A leucine on one helix of the target, an ABM domain-containing protein from Planctomycetota, sits where the side chains of a 63-residue minibinder gather. Every structure and binding outcome here comes from computed models of the complex, with nothing measured.

Target: MSVLSVFHIEVHPEQEKAFVADVLATFPIAQKQKGLKGAKAYVPVGEKYKYLLITEWESEKDIKNWMENPDHKKVIAKAGKYVKDHCIKRYSPK

Starting binder: STRFTEEEKQEIFRESLEKARQQPGGFAFTAAIIFMDIMQAKGATPDEMLEVGKEFAKEIEKQ

Modelled complex:
Amino acid sequence: MSVLSVFHIEVHPEQEKAFVADVLATFPIAQKQKGLKGAKAYVPVGEKYKYLLITEWESEKDIKNWMENPDHKKVIAKAGKYVKDHCIKRYSPK
Amino acid sequence: STRFTEEEKQEIFRESLEKARQQPGGFAFTAAIIFMDIMQAKGATPDEMLEVGKEFAKEIEKQ
Repeated sequence: MSVLSVFHIEVHPEQEKAFVADVLATFPIAQKQKGLKGAKAYVPVGEKYKYLLITEWESEKDIKNWMENPDHKKVIAKAGKYVKDHCIKRYSPK
Repeated sequence: STRFTEEEKQEIFRESLEKARQQPGGFAFTAAIIFMDIMQAKGATPDEMLEVGKEFAKEIEKQ
């Protein structure tokens, strides 16, 4: 059953470049991940340093495998430096 | 080792940075989104995006 992951992130303004380096390193790895159906990133109109990342996966297990991917975890381990706030929600069709 | 020449990469970098200046949001992230969209439109593989993306991250640091 497919799963949509909706990730809102706010970063410290002075850390945006560090966040972006990690995005550029992570996005191509995600494209190789089994079960990824799509990925899109958005910026809010009229706001800065808040971002929306939407991914769609073939299954929740595929998201779990992505979260446990060693290259992804290396990037996540650095996230505390730049993340001011975040929220993630998962949705599945019924 | 990608099929993108140095000239092609510099053109992609310049376009990404220029377009990001014209949009709301954080400059660096907007530039990265545009860079990834351009690379995908040109048929870049994930490995090519990673390799060229490392170079673009350095270019963003100069901004």

That leucine is target L24, covered by A32, F35 and M36 from the binder's second helix. On the same helix, F29 nestles among target F19, V20, V23, A41, V43, Y51 and L53, while the third helix runs from target K32 to K17. All changes are made to the binder, and each variant is compared with the incumbent, the best design so far.

## Variant 1

Q: What does M36->I + G53->S do to affinity for the target?

A: It leaves predicted affinity about unchanged, so the start remains the incumbent. Isoleucine preserves methionine's hydrophobic contacts with target L24 and F27. Serine, on the third helix, rests against target L24, which glycine only grazed, while binder P46 loses target P28.

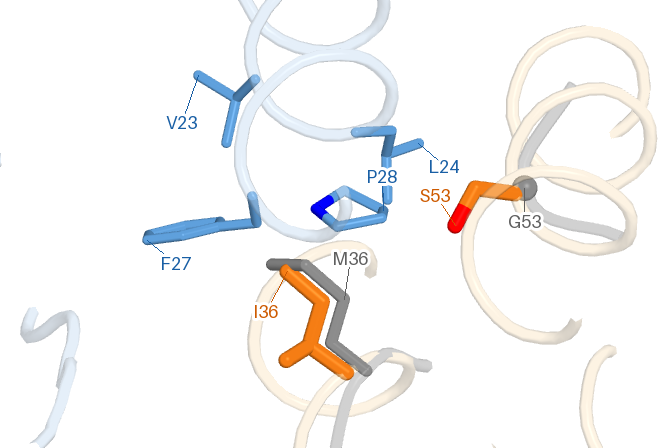
M36->I + G53->S beside target L24 and F27, with old side chains gray, new ones orange and target residues blue. Each close-up shows one of several predicted models, with close polar atoms joined by dashes; some don't hold up in repeat predictions, and the text doesn't count them.

## Variant 2

Q: How does P24->L + G26->K + D47->E + Q63->W affect recognition of the target?

A: Predicted recognition suffers. Glutamate keeps the salt bridge to target K32, but the new loop residues at 24 and 26 find no steady partner, and the terminal tryptophan only brushes target K17. Despite gains elsewhere, binder A28 and F29 both lose target E16, which may contribute.

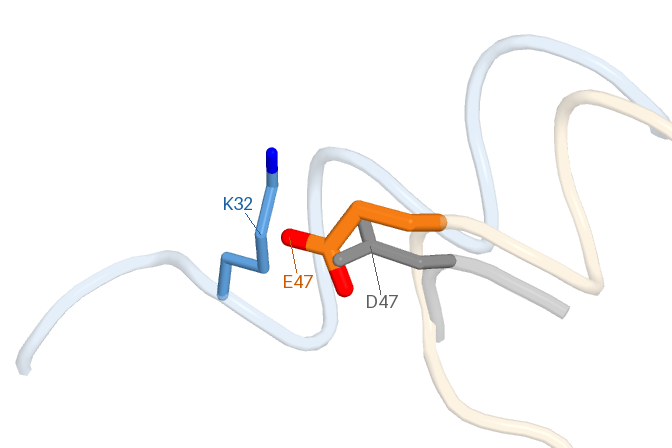
D47->E beside target K32.

## Variant 3

Q: If we make F35->E + A57->K + E61->F + Q63->L, do we lose affinity?

A: Yes, predicted affinity falls sharply, and the binder cannot be placed reliably. F35 and A57 previously lay against target L24 and A21, respectively. Putting charges on these nonpolar surfaces is a plausible cost, though no single change can be blamed.

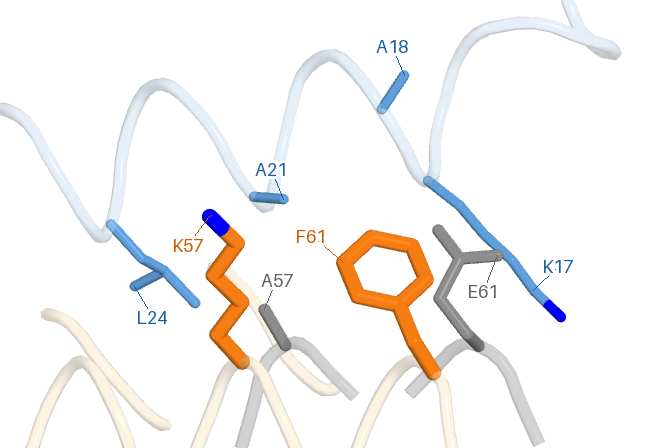
A57->K + E61->F near target K17, A21 and L24.

## Variant 4

Q: Would A32->L + D47->Y + L50->I + E61->R likely compromise the binder's hold?

A: Yes, the predicted hold is far weaker, with no dependable structure to inspect. Tyrosine cannot reproduce D47's salt bridge to target K32, and leucine may be too bulky where alanine met target L24.

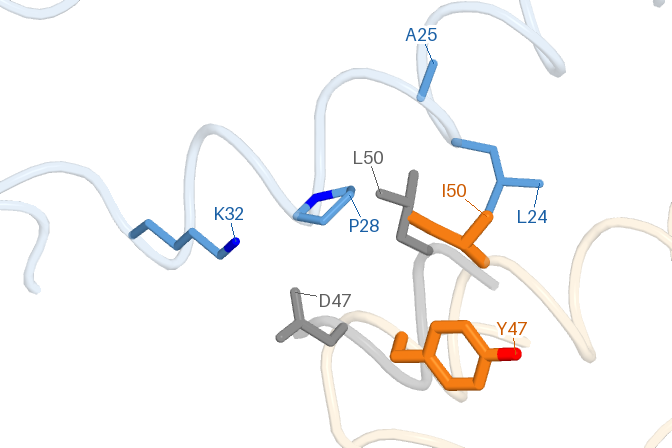
L50->I + D47->Y near target A25, P28 and K32.

## Variant 5

Q: What happens to affinity with F27->Y + P46->I + G53->Y + A57->F?

A: Predicted affinity drops steeply, and the binding arrangement becomes uncertain. Aromatic rings replacing small residues could crowd the third helix against target L24 and A21. The variant also removes the proline that fitted against target P28, Q31 and K32.

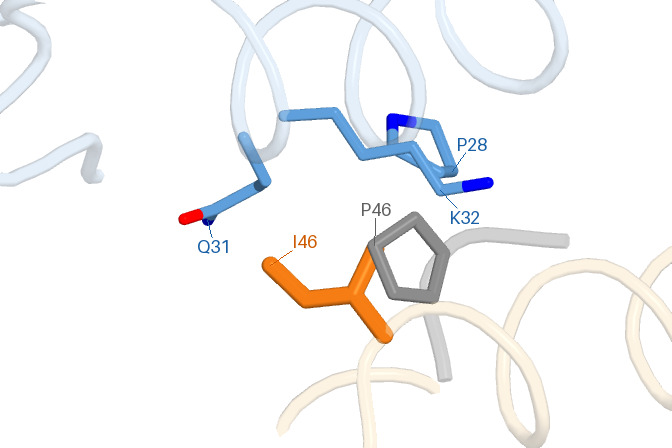
P46->I beside target P28, Q31 and K32.

## Variant 6

Q: Could you explain the effect of F35->Y + F56->H on recognition?

A: Recognition is predicted to worsen. Tyrosine still lies against target L24, and histidine skims it as phenylalanine did. Both rings are more polar, which may suit a leucine less well. Elsewhere, binder F29 loses target V43, and binder Q40 loses target F27.

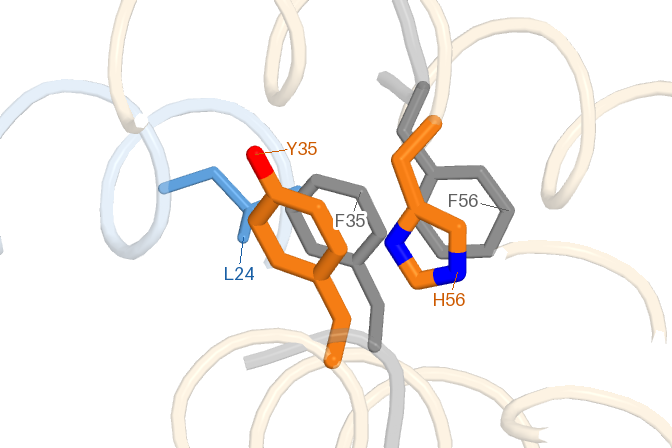
F35->Y + F56->H around target L24.

## Variant 7

Q: If we make F35->Y + L50->V + F56->M + I60->M, does affinity fall?

A: Yes, computed affinity falls a long way, and no convincing complex emerges. The original residues formed a hydrophobic lining on or near target L24, A25 and P28. Reshaping it all at once may spoil the fit, but there are no reliable contacts to confirm that.

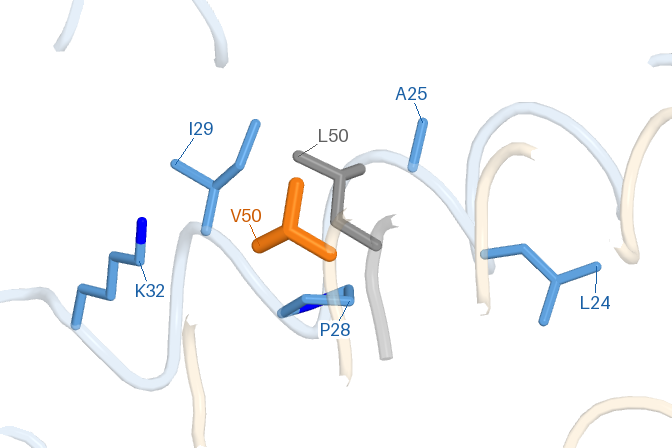
L50->V near target L24, A25 and P28.

## Variant 8

Q: Would D47->N + I60->N be likely to loosen the hold?

A: Yes, the modelled hold loosens. Neutral N47 reduces the salt bridge with target K32 to a hydrogen bond, while N60 retains only a faint touch on target V20. Binder E61 gains a backbone hydrogen bond to target K17, and F29 loses its own to target E16. Lost charge pairing or hydrophobic cover could be responsible.

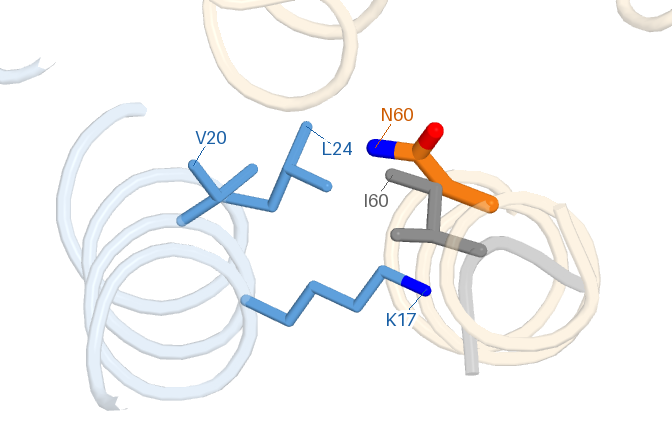
I60->N near target K17, V20 and L24.

## Variant 9

Q: What does P24->R + G53->R do to affinity?

A: It lowers predicted affinity. The loop arginine reaches target G46, and R53 lies across target L24 and A25. However, binder L50 loses target A25 and binder A57 loses target A21, suggesting that the long side chain between them props the third helix away.

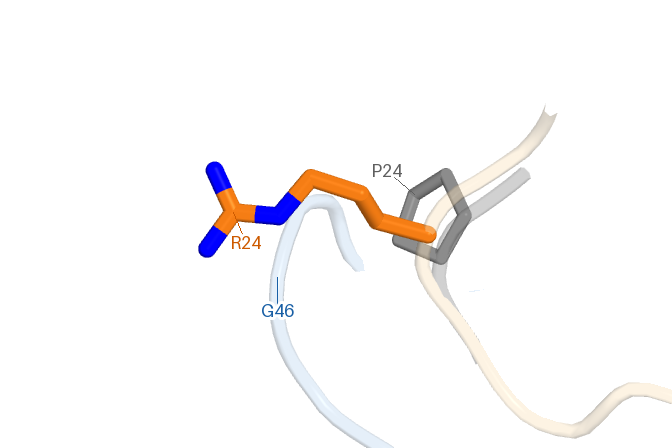
P24->R beside target G46.

## Variant 10

Q: How well does the binder recognise the target after L50->E + F56->L?

A: Predicted recognition looks essentially the same, and neither change is kept. E50 holds on to target P28 but gives up A25, while L56 settles against target L24. The loss and gain may offset each other.

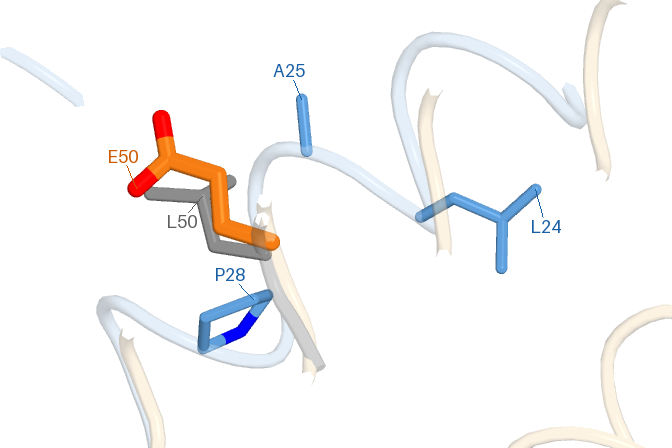
L50->E near target L24, A25 and P28.

## Variant 11

Q: If we make M36->I alone, do we lose affinity?

A: No, predicted affinity stays about level, and the incumbent stands. Branched isoleucine meets target L24 and F27 just as flexible methionine does, so this patch appears to accept either shape.

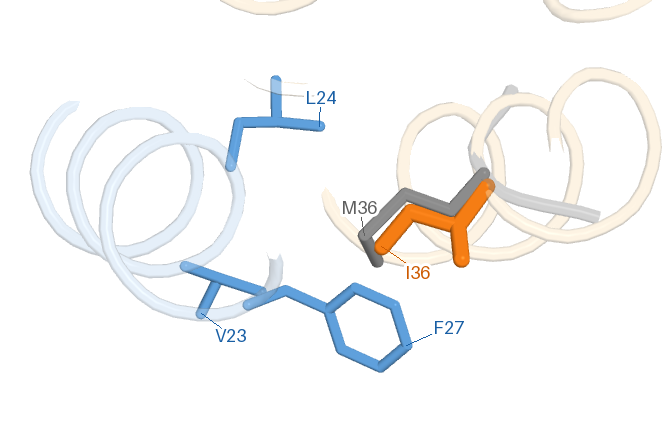
M36->I beside target V23, L24 and F27.

## Variant 12

Q: Would F27->Q + F29->W + A32->K + L50->I likely compromise the hold?

A: Yes, the prediction is much worse and offers no trustworthy placement. Tryptophan may overfill the hydrophobic pocket that F29 occupies, while lysine brings length and charge to alanine's spot against target L24. Neither change is tested alone.

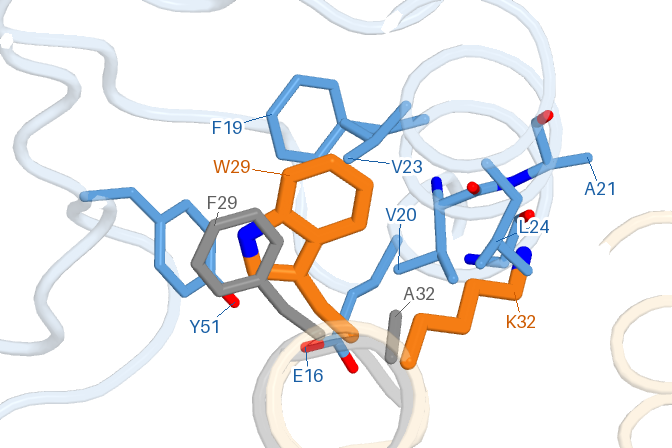
F29->W + A32->K laid onto the incumbent's pose, near target F19, V20, L24 and Y51.

## Variant 13

Q: What does E61->D do to affinity?

A: It leaves predicted affinity much as it was, so the start is still the incumbent. Near the end of the third helix, the shorter aspartate keeps the negative charge but scarcely reaches target K17. Glutamate's packing there seems to contribute little.

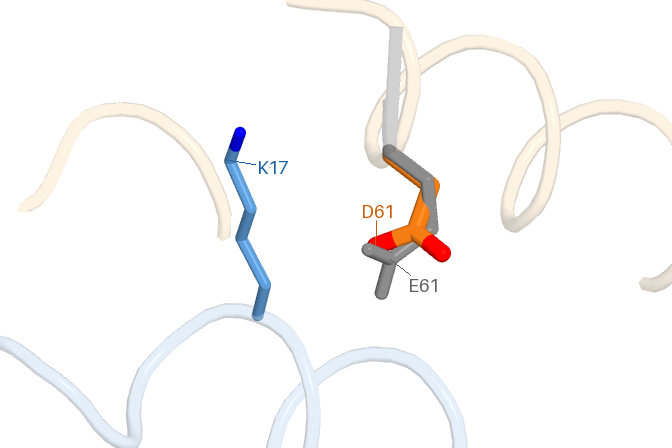
E61->D beside target K17.

## Variant 14

Q: Can you help me understand how L50->A affects recognition?

A: Predicted recognition improves, and this variant becomes the incumbent. Alanine stays against target P28 and lets go of target A25. A smaller side chain may let the third helix sit more comfortably, though the contacts alone do not explain the gain. Binder F29 also loses its backbone hydrogen bond to target E16, so that bond appears dispensable.

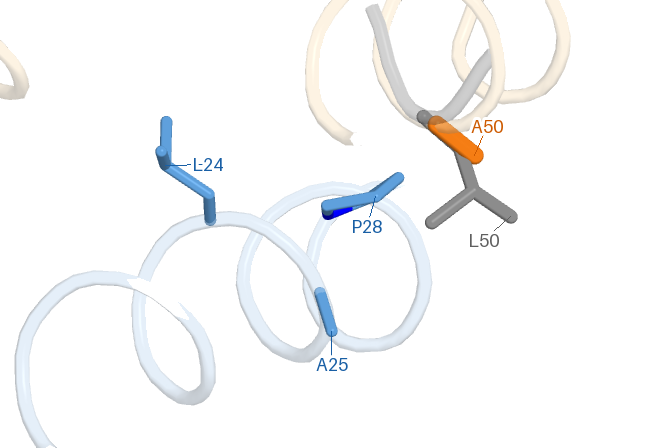
L50->A near target L24, A25 and P28.

## Variant 15

Q: If we add G26->S + F27->L + M36->I + E61->D, do we lose affinity?

A: No, we gain predicted affinity, and all four changes carry forward. Serine gives the loop a hydrogen bond to target E16, and D61 makes a backbone hydrogen bond to target K17. I36 keeps methionine's partners, L27 has no lasting contact, and binder A28 and F29 lose target E16 and V23, respectively. The changes at 36 and 61 were each neutral earlier, which points toward S26, L27 or the combination.

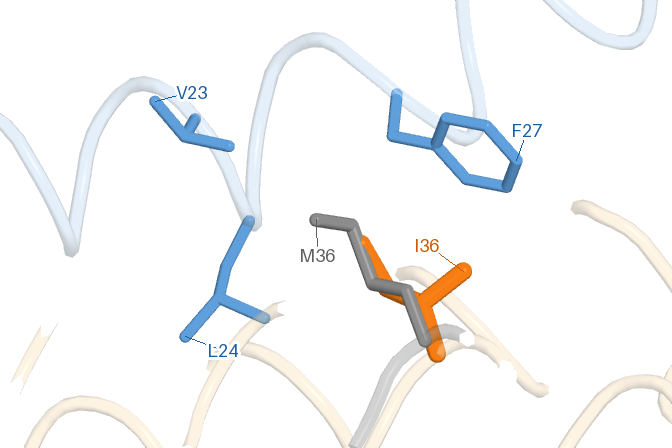
M36->I with target V23, L24 and F27.

## Variant 16

Q: Would K19->L + I36->R likely weaken the hold?

A: Unlikely; the hold is predicted to tighten, making this the incumbent. Arginine leaves target L24 but still lies along target F27, and it hydrogen bonds to the backbone of target A39. Its long stem and polar tip seem to suit that pairing.

Binder A44 gains a backbone hydrogen bond to target Q31, and F56 closes onto target L24. Meanwhile, Q40 loses target F27 and D47 loses its salt bridge. L19, on the first helix, makes no steady contact with the target, but could help indirectly.

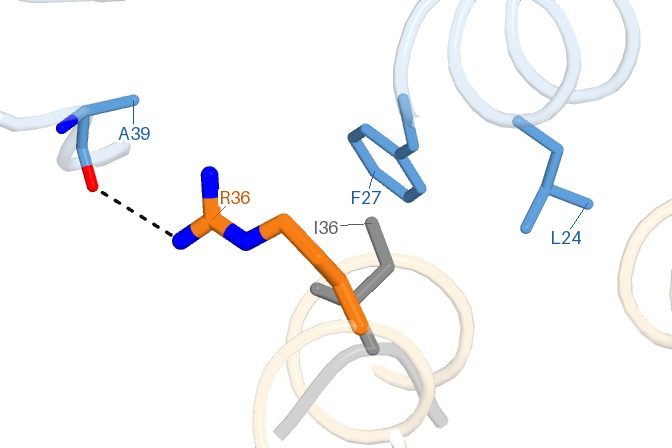
I36->R near target L24, F27 and A39.

## Variant 17

Q: What does I33->D + R36->A + F56->Y + D61->E do to affinity?

A: It greatly lowers predicted affinity and leaves the complex poorly defined, so the incumbent stays. Aspartate puts a charge where I33 met nonpolar target A41, and alanine lacks arginine's reach to the backbone of target A39. Both are plausible costs, though the four changes cannot be separated.

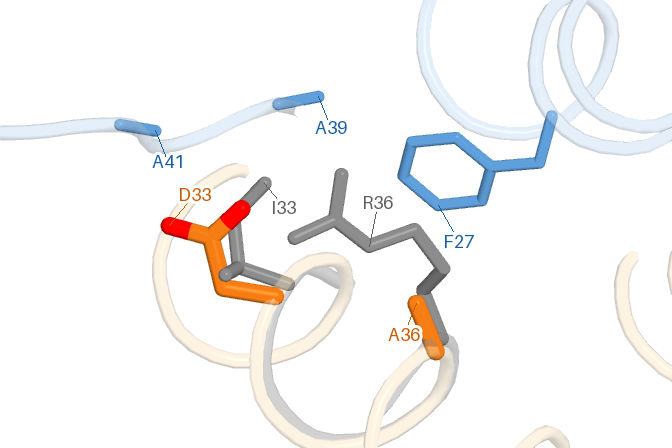
I33->D + R36->A laid onto the incumbent's pose, near target F27, A39 and A41.

## What this target wants

Variant 16 is the best design overall, with predicted binding far better than the start. It carries K19->L + G26->S + F27->L + M36->R + L50->A + E61->D.

Final binder: STRFTEEEKQEIFRESLELARQQPGSLAFTAAIIFRDIMQAKGATPDEMAEVGKEFAKEIDKQ

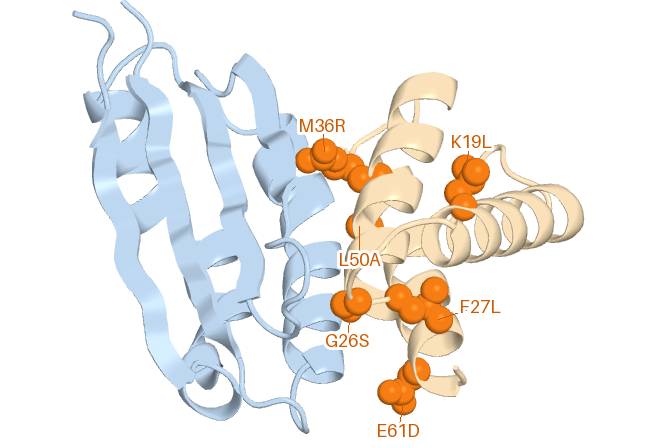
The final complex, with the target pale blue, the binder pale orange and side chains that differ from the start as orange spheres.

The predictions favor a hydrophobic center. Binder F29 fills the pocket formed by target F19, V20, A41, V43, Y51 and L53, with I33 alongside. Small A32 and aromatic F35 and F56 cover target L24. M49 and a compact alanine at 50 meet target P28, and P46 rests against target Q31 and K32.

Around that center, the favored design makes hydrogen bonds: S26 to target E16, R36 to the backbone of target A39, and backbone bonds linking A44 and D61 to target Q31 and K17. It does without the salt bridge to target K32.

The predictions discourage charges at 32, 33 and 35, bulky residues at 53 and 57, more polar rings at 35 and 56, and a larger ring at 29. Each warning comes from changes made in groups, so it marks a likely risk rather than an isolated cause.